# Nanobody substitutions against Myroides CsbD

The site on general stress protein CsbD from Myroides posed a problem of mixed chemistry. Its helices presented nonpolar side chains alongside glutamates and an arginine, while its loops offered backbone groups available for hydrogen bonding. A binder had to cover the nonpolar surface without leaving nearby polar groups buried and unpaired.

Target sequence, possibly a single domain of the protein: MNNNQRLEVVKISNWDESSKKLKEQFSQLTDVDLKYEVGRENDLLNRLEKKMNKKRSEVIDLINKYEKQSKV

Starting nanobody (VHH): EVQLVESGGGLVQAGESLRLSCAASGSLSYILSIGWYRQPPGKQREGVAAIPSFIGITYAESVKGRFAISKANAKNTVYLQMNSLRPEDTAVYYCKVGDNDGDYWGQGTQVTVSS

In silico complex, binder last:
């Protein structure tokens, strides 16, 4: 599977679904807060930390949780 | 200290392909993302493709379906496969690793696509 120096399997983001779940759970989040742009990952996390009043590690844990859930 | 070395750039004709490589040296603990940016002549640097640590692969709209990012963690290397190249893809391409303390950039590799 991942032997013999194969490339790592990295899935394309399901951010549309994950951000929707975040918005449903945290009603203060807007579409602008959840806008993701390639290379602006730090800006996205900064906005979420502020709006959710959470530390970055907590925000990342929530995002990871919803990324897993969006694949039933 | 982290150093990033890009390779694979060059001069190609429109419609051709190139594969960029970015080899990282040093410790890469605390990675927010690793990916590729480009700076076209006379324009601002823009994101092309990234593998964030907290979501899956992301692409700029202009390269979706033509470019593919991948990585080999055992080699500390990230690749950008660029297919169906167009003159507007002409730029200096930079590898970047971002973490909470800041960004690490490569020196850049020139990609020139002639019509």
């Amino acid at each position: 599977m991942n032997n013999n120096q194969r490339l790592e399997v990295v899935k394309i983001s399901n951010w549309d679904e994950s951000s929707k779940k975040l918005k449903e759970q945290f009603s203060q989040l807007t579409d602008v807060d959840l806008k993701y742009e390639v290379g602006r990952e730090n800006d996205l996390l900064n906005r979420l930390e502020k709006k959710m009043n959470k530390k970055r590690s907590e925000v990342i844990d929530l995002i990871n949780k919803y990324e897993k859930q969006s694949k039933v | 200290e982290v150093q990033l070395v890009e390779s694979g750039g060059g001069l190609v004709q429109a419609g051709e392909s190139l594969r960029l490589s970015c080899a990282a040296s040093g410790s890469l603990s605390y990675i927010l993302s690793i990916g590729w940016y480009r700076q076209p002549p006379g324009k601002q640097r823009e994101g092309v493709a990234a593998i964030p640590s907290f979501i899956g692969i992301t692409y700029a709209e202009s390269v979706k379906g033509r470019f593919a990012i991948s990585k080999a963690n055992a080699k500390n290397t990230v690749y950008l496969q660029m297919n169906s190249l167009r003159p507007e893809d002409t730029a200096v391409y930079y590898c970047k690793v971002g973490d909470n303390d800041g960004d690490y950039w490569g020196q850049g590799t020139q990609v020139t696509v002639s019509s």

All structures and binding effects described here were computed, not measured in a laboratory. Residues are numbered sequentially along each chain, not by an antibody scheme.

In the starting model, the binder's CDR2 lay across the target's helices and N-terminal loop, CDR1 met target Glu41 and Asn42, and CDR3 reached target Arg56. Framework residues added contacts along the target's loops. A script chose the substitutions, and each trial was compared with the template, meaning the best design up to that point.

## Trial 1: K96T

Once K96T was introduced, the nanobody became a weaker binder in the prediction. Binder Lys96, in CDR3, had only grazed target Gly39. Threonine shortened the side chain and removed its charge, and the variant could not be placed reliably on the target. So faint a contact did not explain the loss, and the template kept its lysine.

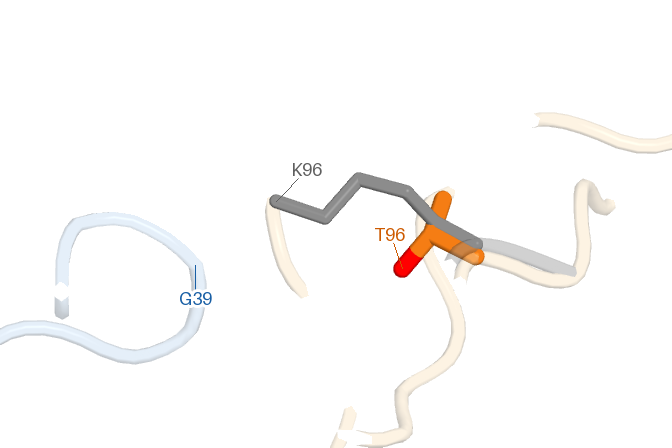
K96T near target Gly39, with the variant laid onto the template's pose, the old side chain in gray, the new one in orange and the target in blue. Dashes in these pictures mark polar contacts in a single prediction; the discussion ignores those that don't recur across predictions.

## Trial 2: S33D

Against the target, S33D made for a worse predicted binder and was dropped. Binder Ser33, in CDR1, had rested against target Glu41 and hydrogen-bonded to it. The variant's position was uncertain, but aspartate plausibly traded a hydrogen-bond donor for a negative charge facing another carboxylate.

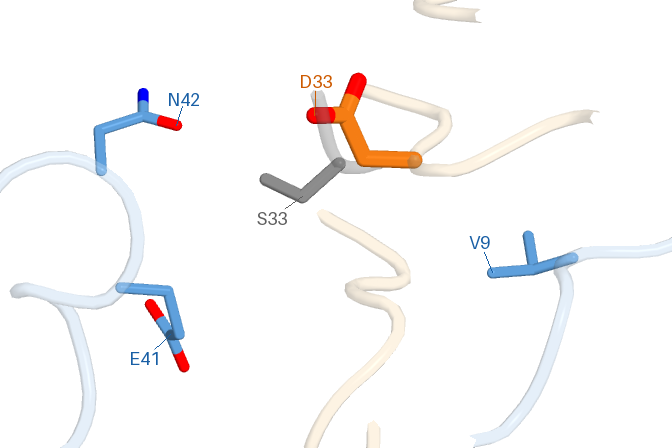
S33D with target Val9, Glu41 and Asn42.

## Trial 3: Y59H

Y59H appeared inconsequential for predicted binding. Binder Tyr59, in CDR2, had just brushed target Val38, and histidine did the same. Neither ring seemed to contribute much in this pose, and the template stayed as it was.

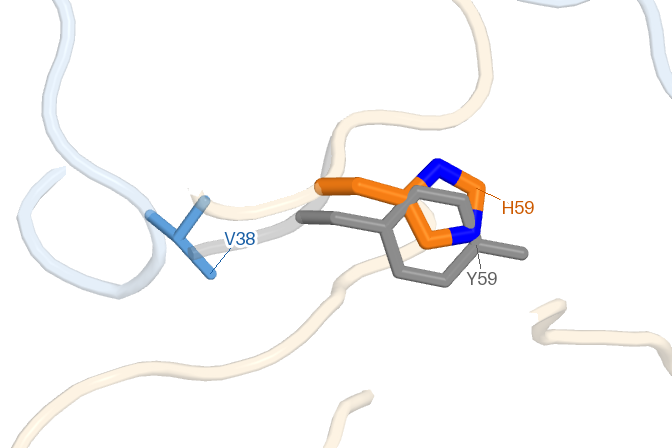
Y59H beside target Val38.

## Trial 4: F54R, I57F and T58S

Given F54R, I57F and T58S, the nanobody was predicted to bind worse, and none was kept. All lay in CDR2. Binder Phe54 had packed against target Glu41, Leu44, Leu45, Ile60 and Ile63. Binder Ile57 had covered target Val10 and Ile12 while pairing its backbone with Lys11 and Ser13, and binder Thr58 had both contacted and hydrogen-bonded to target Tyr36.

No dependable pose emerged. Arginine's charge would suit the largely nonpolar patch poorly, phenylalanine added bulk beside the backbone pairing, and serine lacked threonine's methyl group. Their effects could not be separated.

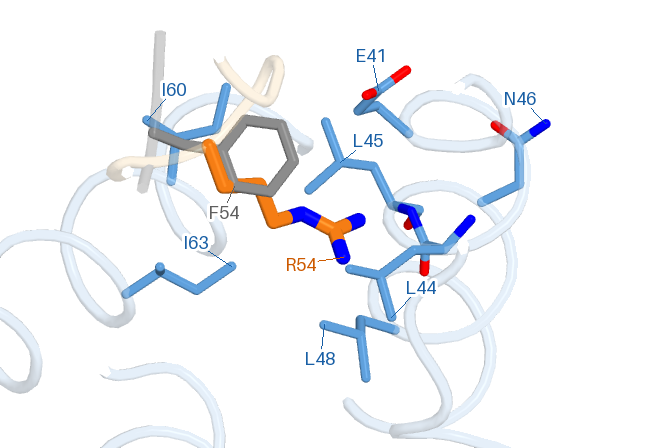
F54R laid onto the template's pose, with target Glu41, Leu44, Leu45, Ile60 and Ile63 among the residues drawn.

## Trial 5: I34M

The I34M variant was expected to bind more weakly than the template and was set aside. Binder Ile34, in CDR1, had no persistent contact with the target, and the variant's placement was unresolved. Contacts offered no explanation, although methionine may have altered the internal packing that supported the loops.

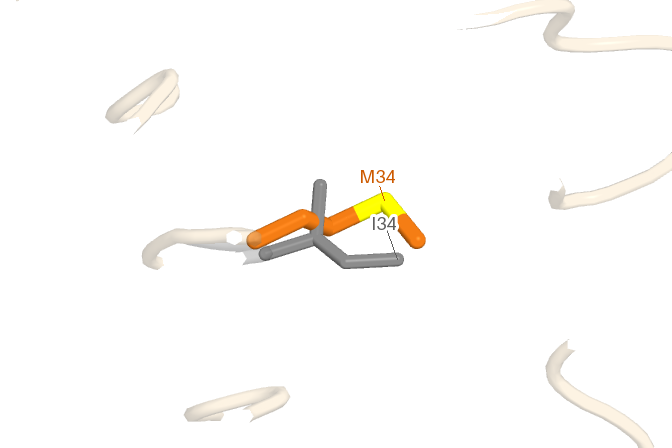
I34M, with no target residue close enough to be drawn.

## Trial 6: F54H, I55H and Y59M

Once F54H, I55H and Y59M were introduced, the nanobody became a far weaker predicted binder, so the template stood. Binder Phe54 had covered the target's leucine and isoleucine patch, and binder Ile55 had nestled against target Ser13, Trp15, Tyr36 and Glu67. Binder Tyr59 had been peripheral.

The variant had no trustworthy pose. Putting polar imidazoles at adjacent nonpolar positions could have been costly, since buried ring nitrogens need partners, but no substitution was isolated.

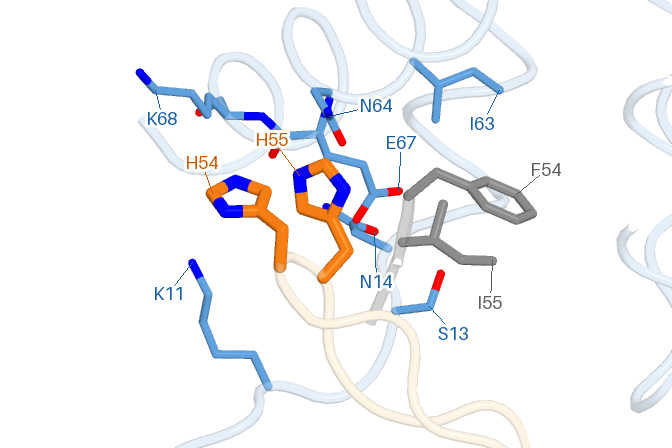
F54H and I55H laid onto the template's pose, near target residues including Ser13, Ile63 and Glu67.

## Trial 7: F54V

Against the target, F54V made for a worse binder in the model and was not retained. Valine kept binder position 54 nonpolar, yet the complex could not be modelled with confidence. Its short, branched side chain probably could not span target Leu44, Leu45, Ile60 and Ile63 as the phenyl ring had. Shape therefore seemed to matter as well as hydrophobicity.

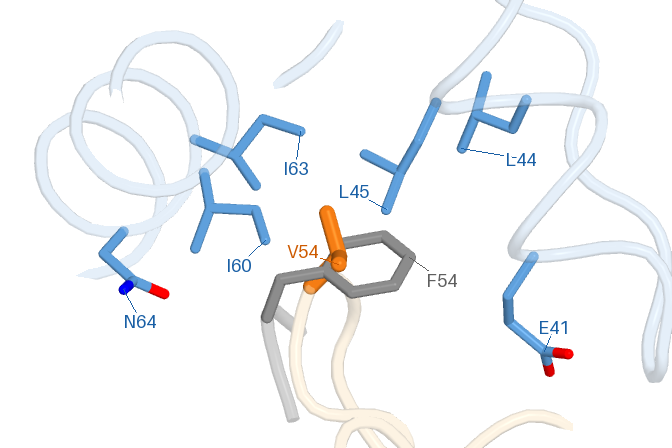
F54V laid onto the template's pose, with target Glu41, Leu44, Leu45, Ile60, Ile63 and Asn64.

## Trial 8: I51E

I51E appeared detrimental to predicted binding and was discarded. Binder Ile51, at the start of CDR2, had made only glancing contact with target Val10, and the variant's pose was unreliable. This position commonly faces into the nanobody fold, so a carboxylate may have unsettled the loop's foundation.

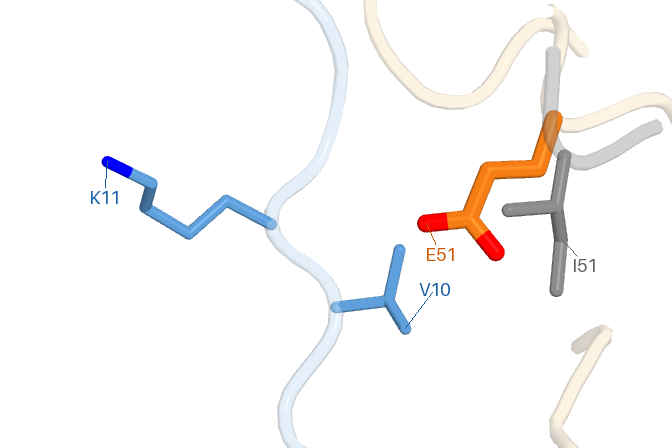
I51E laid onto the template's pose, near target Val10 and Lys11.

## Trial 9: F54W, T58W and K96N

With F54W, T58W and K96N, the nanobody was predicted to bind worse, leaving the template unchanged. Tryptophan enlarged the binder's ring on the helical patch and replaced the small hydroxyl-bearing residue facing target Tyr36. Asparagine replaced the binder lysine near target Gly39. No clear binding arrangement was found. Crowding by either indole was plausible, but the combination did not show which substitution was responsible.

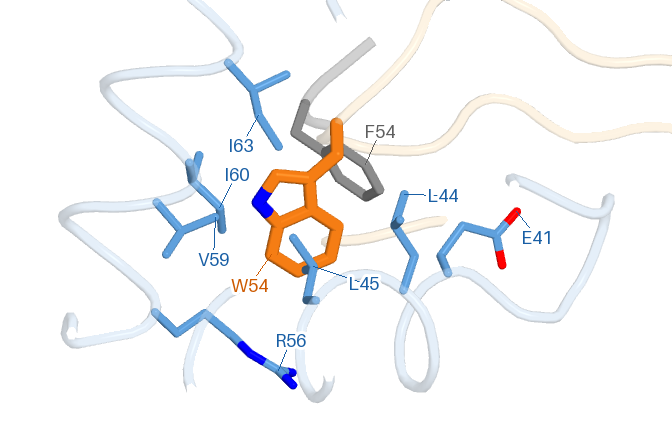
F54W laid onto the template's pose, with target residues including Leu44, Leu45, Ile60 and Ile63.

## Trial 10: A50W, F54L and G56N

The variant carrying A50W, F54L and G56N was expected to bind far more weakly than the template and was abandoned. Binder Ala50 had lain lightly against target Tyr36, Val38 and Glu41, and binder Gly56 had skimmed target Lys11, Ile12, Ser13 and Glu67.

The variant could not be positioned with any certainty. Both small residues may have allowed a close approach that larger ones obstructed, while leucine gave up the flat ring at binder position 54. Any of these could have contributed.

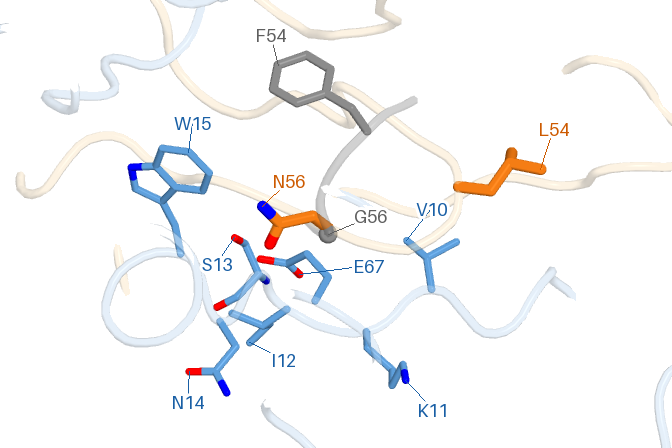
F54L and G56N laid onto the template's pose, near target residues including Lys11, Ile12, Ser13 and Glu67.

## Trial 11: I55L

Once I55L was introduced, the nanobody became a tighter predicted binder, and this variant became the template. Binder Leu55 kept isoleucine's contacts with target Trp15, Tyr36 and Glu67, but exchanged Ser13 for Ile63. Leucine has the same size but branches farther from the backbone, which apparently directed its nonpolar surface toward a more suitable partner.

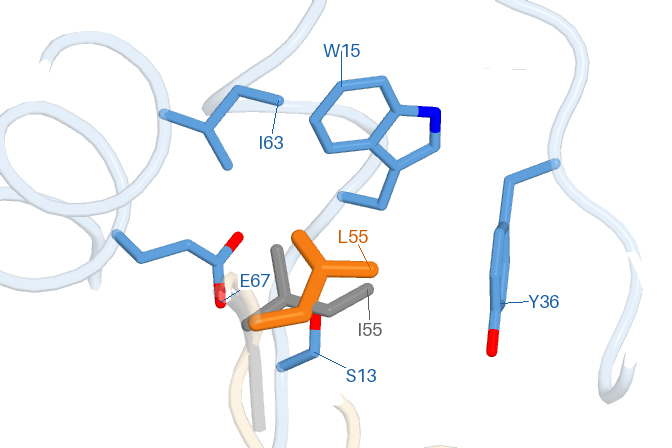
I55L among target Ser13, Trp15, Tyr36, Ile63 and Glu67.

## Trial 12: L32V, L55M and D99T

Against the target, L32V, L55M and D99T together made for a far better predicted binder, and all were carried forward. In CDR1, binder Leu32 had packed against target Asn42, whereas valine also touched Glu41. Binder Met55 retained target Trp15, Tyr36 and Glu67 but no longer packed against Ile63. In CDR3, binder Asp99 had lacked a stable contact, while Thr99 formed a backbone hydrogen bond to target Asn42. Elsewhere, binder Ile57 lost its packing with target Ile12.

Flexible methionine often fits well against aromatic rings, and removing an aspartate may have eased the approach to a helix bearing Glu41. The gain could be assigned only to the set.

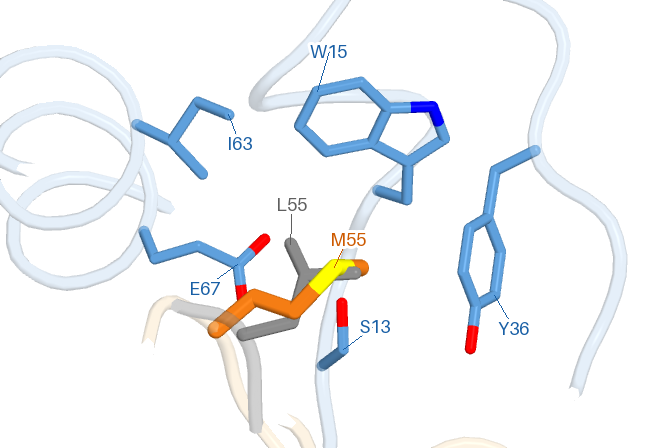
L55M among target Ser13, Trp15, Tyr36, Ile63 and Glu67.

## Trial 13: M55Y

M55Y appeared strongly detrimental to predicted binding, so methionine stayed. Binder Met55 had fitted against target Trp15, Tyr36 and Glu67, but tyrosine yielded no credible pose. A rigid phenol ring was probably too bulky for a space that had accommodated isoleucine, leucine and methionine.

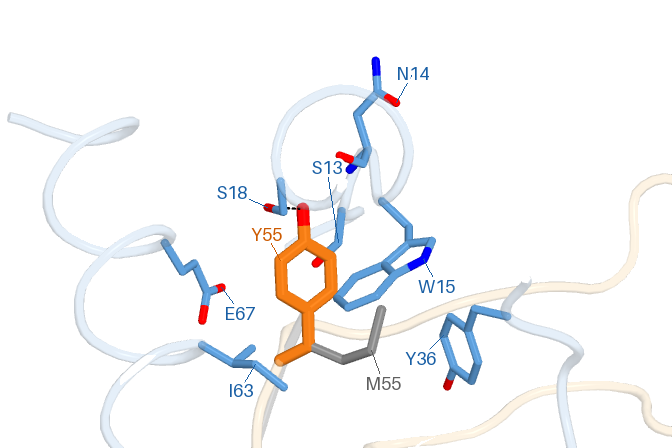
M55Y with target residues including Trp15, Tyr36, Ile63 and Glu67.

## Trial 14: T58N

Given T58N, the nanobody was predicted to bind worse, and threonine was retained. Binder Asn58 still packed against target Tyr36 but lost the hydrogen bond to it. The bond from binder Ser33 to target Glu41 also disappeared. New packing of binder Met55 against target Ser13, and of binder Ser70 against target Leu7, evidently did not compensate. The longer amide seemed unable to reproduce the geometry of threonine's hydroxyl.

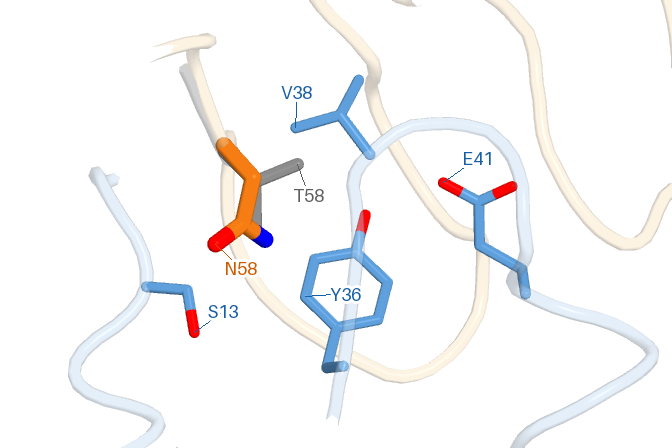
T58N with target Ser13, Tyr36, Val38 and Glu41.

## Trial 15: K96T

The K96T variant was expected to bind more tightly than the template, and it took the template's place. Binder Lys96 had by now formed a hydrogen bond to the backbone of target Gly39, whereas Thr96 made no lasting target contact. The contacts thus did not explain the gain. The same substitution had been unfavorable in trial 1, suggesting that its effect depended on the intervening changes at binder positions 32, 55 and 99.

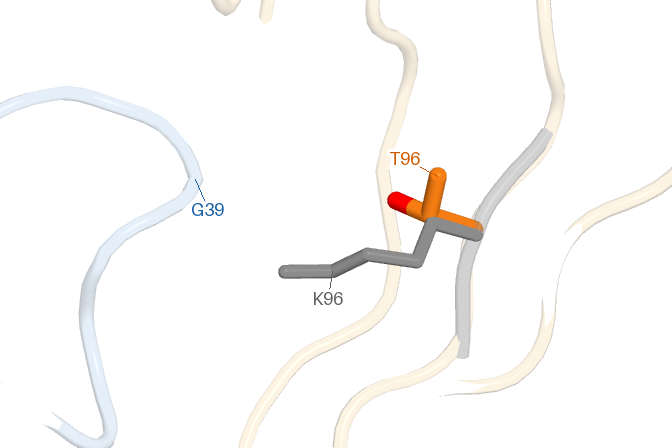
K96T near target Gly39.

## Trial 16: P52S, G56K and T58S

Once P52S, G56K and T58S were introduced, the nanobody became a far weaker binder in the prediction, and none was adopted. Binder Pro52 had rested on target Glu41, the backbone of binder Gly56 had hydrogen-bonded to target Glu67, and binder Thr58 had engaged target Tyr36.

The variant's placement was indeterminate. Proline restrains a backbone and glycine permits unusual turns, so replacing both may have reshaped CDR2. The individual costs remained unknown.

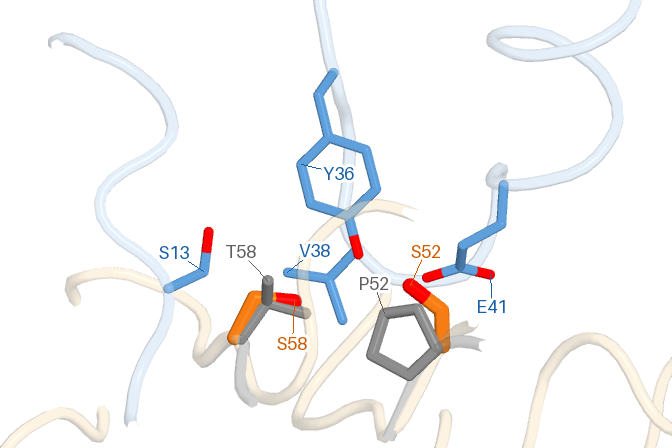
T58S and P52S laid onto the template's pose, with target Ser13, Tyr36, Val38 and Glu41.

## Trial 17: S33G

Against the target, S33G made for a far worse predicted binder and was rejected. Lacking a hydroxyl, binder Gly33 lost the hydrogen bond to target Glu41 and hardly touched it. Binder Val32 also lost its packing against target Asn42, and framework Lys71 lost both packing and backbone pairing with target Glu8. A new hydrogen bond from binder Asp103 to target Asn42 was apparently insufficient. Together with S33D, this suggested that serine's hydroxyl helped position the wider interface.

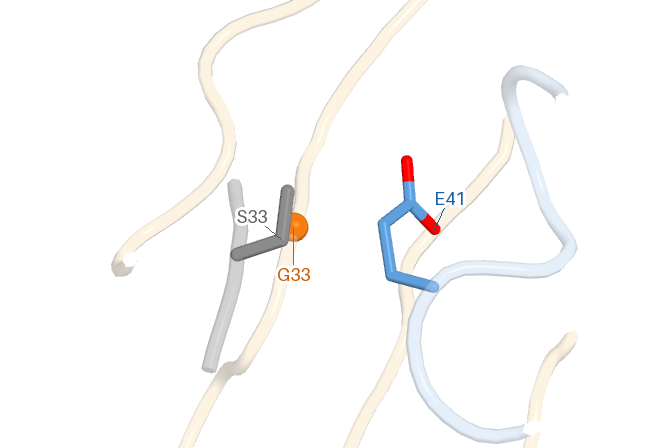
S33G beside target Glu41.

## The resulting design

The best design came from trial 15 and carried L32V, I55M, K96T and D99T relative to the start. It was predicted to bind far better than the starting nanobody, with a confidently modelled interface.

Final sequence: EVQLVESGGGLVQAGESLRLSCAASGSLSYIVSIGWYRQPPGKQREGVAAIPSFMGITYAESVKGRFAISKANAKNTVYLQMNSLRPEDTAVYYCTVGTNDGDYWGQGTQVTVSS

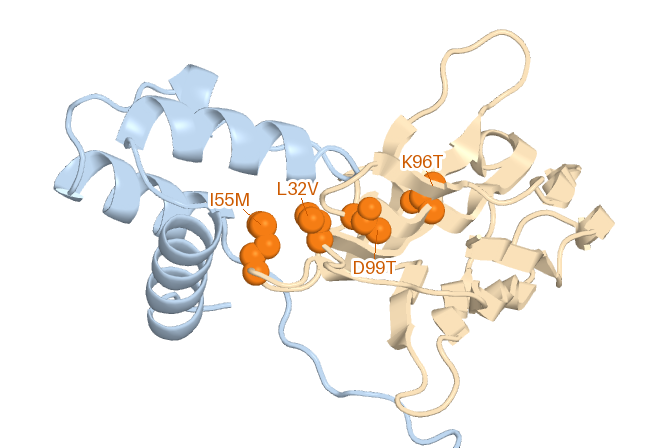
The final complex, with the target in pale blue, the binder in pale orange and side chains that differ from the start as orange spheres.

## What the target wanted from a binder

The predictions favored a closely fitted, nonpolar CDR2 tip. Binder Phe54 covered target Leu45, Ile60 and Ile63 beside Glu41, and no variant replacing it improved, although only valine was tested alone. Binder position 55 suited a medium-sized nonpolar chain, leucine or methionine, against target Trp15 and Tyr36.

Around this core, the models favored small hydroxyl-bearing residues, with binder Ser33 bonding to target Glu41 and binder Thr58 to target Tyr36. Backbone hydrogen bonds joined binder Gly56 to target Glu67, Ile57 to Lys11 and Ser13, and Thr99 to Asn42. Binder Val32 and Pro52 packed against target Glu41, and binder Asn100 bonded to target Arg56. The framework contributed too, with binder Tyr37 at target Gly39, Asn73 at Arg6, Tyr79 at Leu7, and Lys71 making both backbone pairing and a salt bridge with Glu8.

The predictions argued against an acid or glycine at binder position 33, valine at 54, tyrosine at 55 and asparagine at 58. They also favored leaving binder Ile34 and Ile51 intact despite their minimal target contact, and supported Thr96 only in the design that already carried Val32, Met55 and Thr99.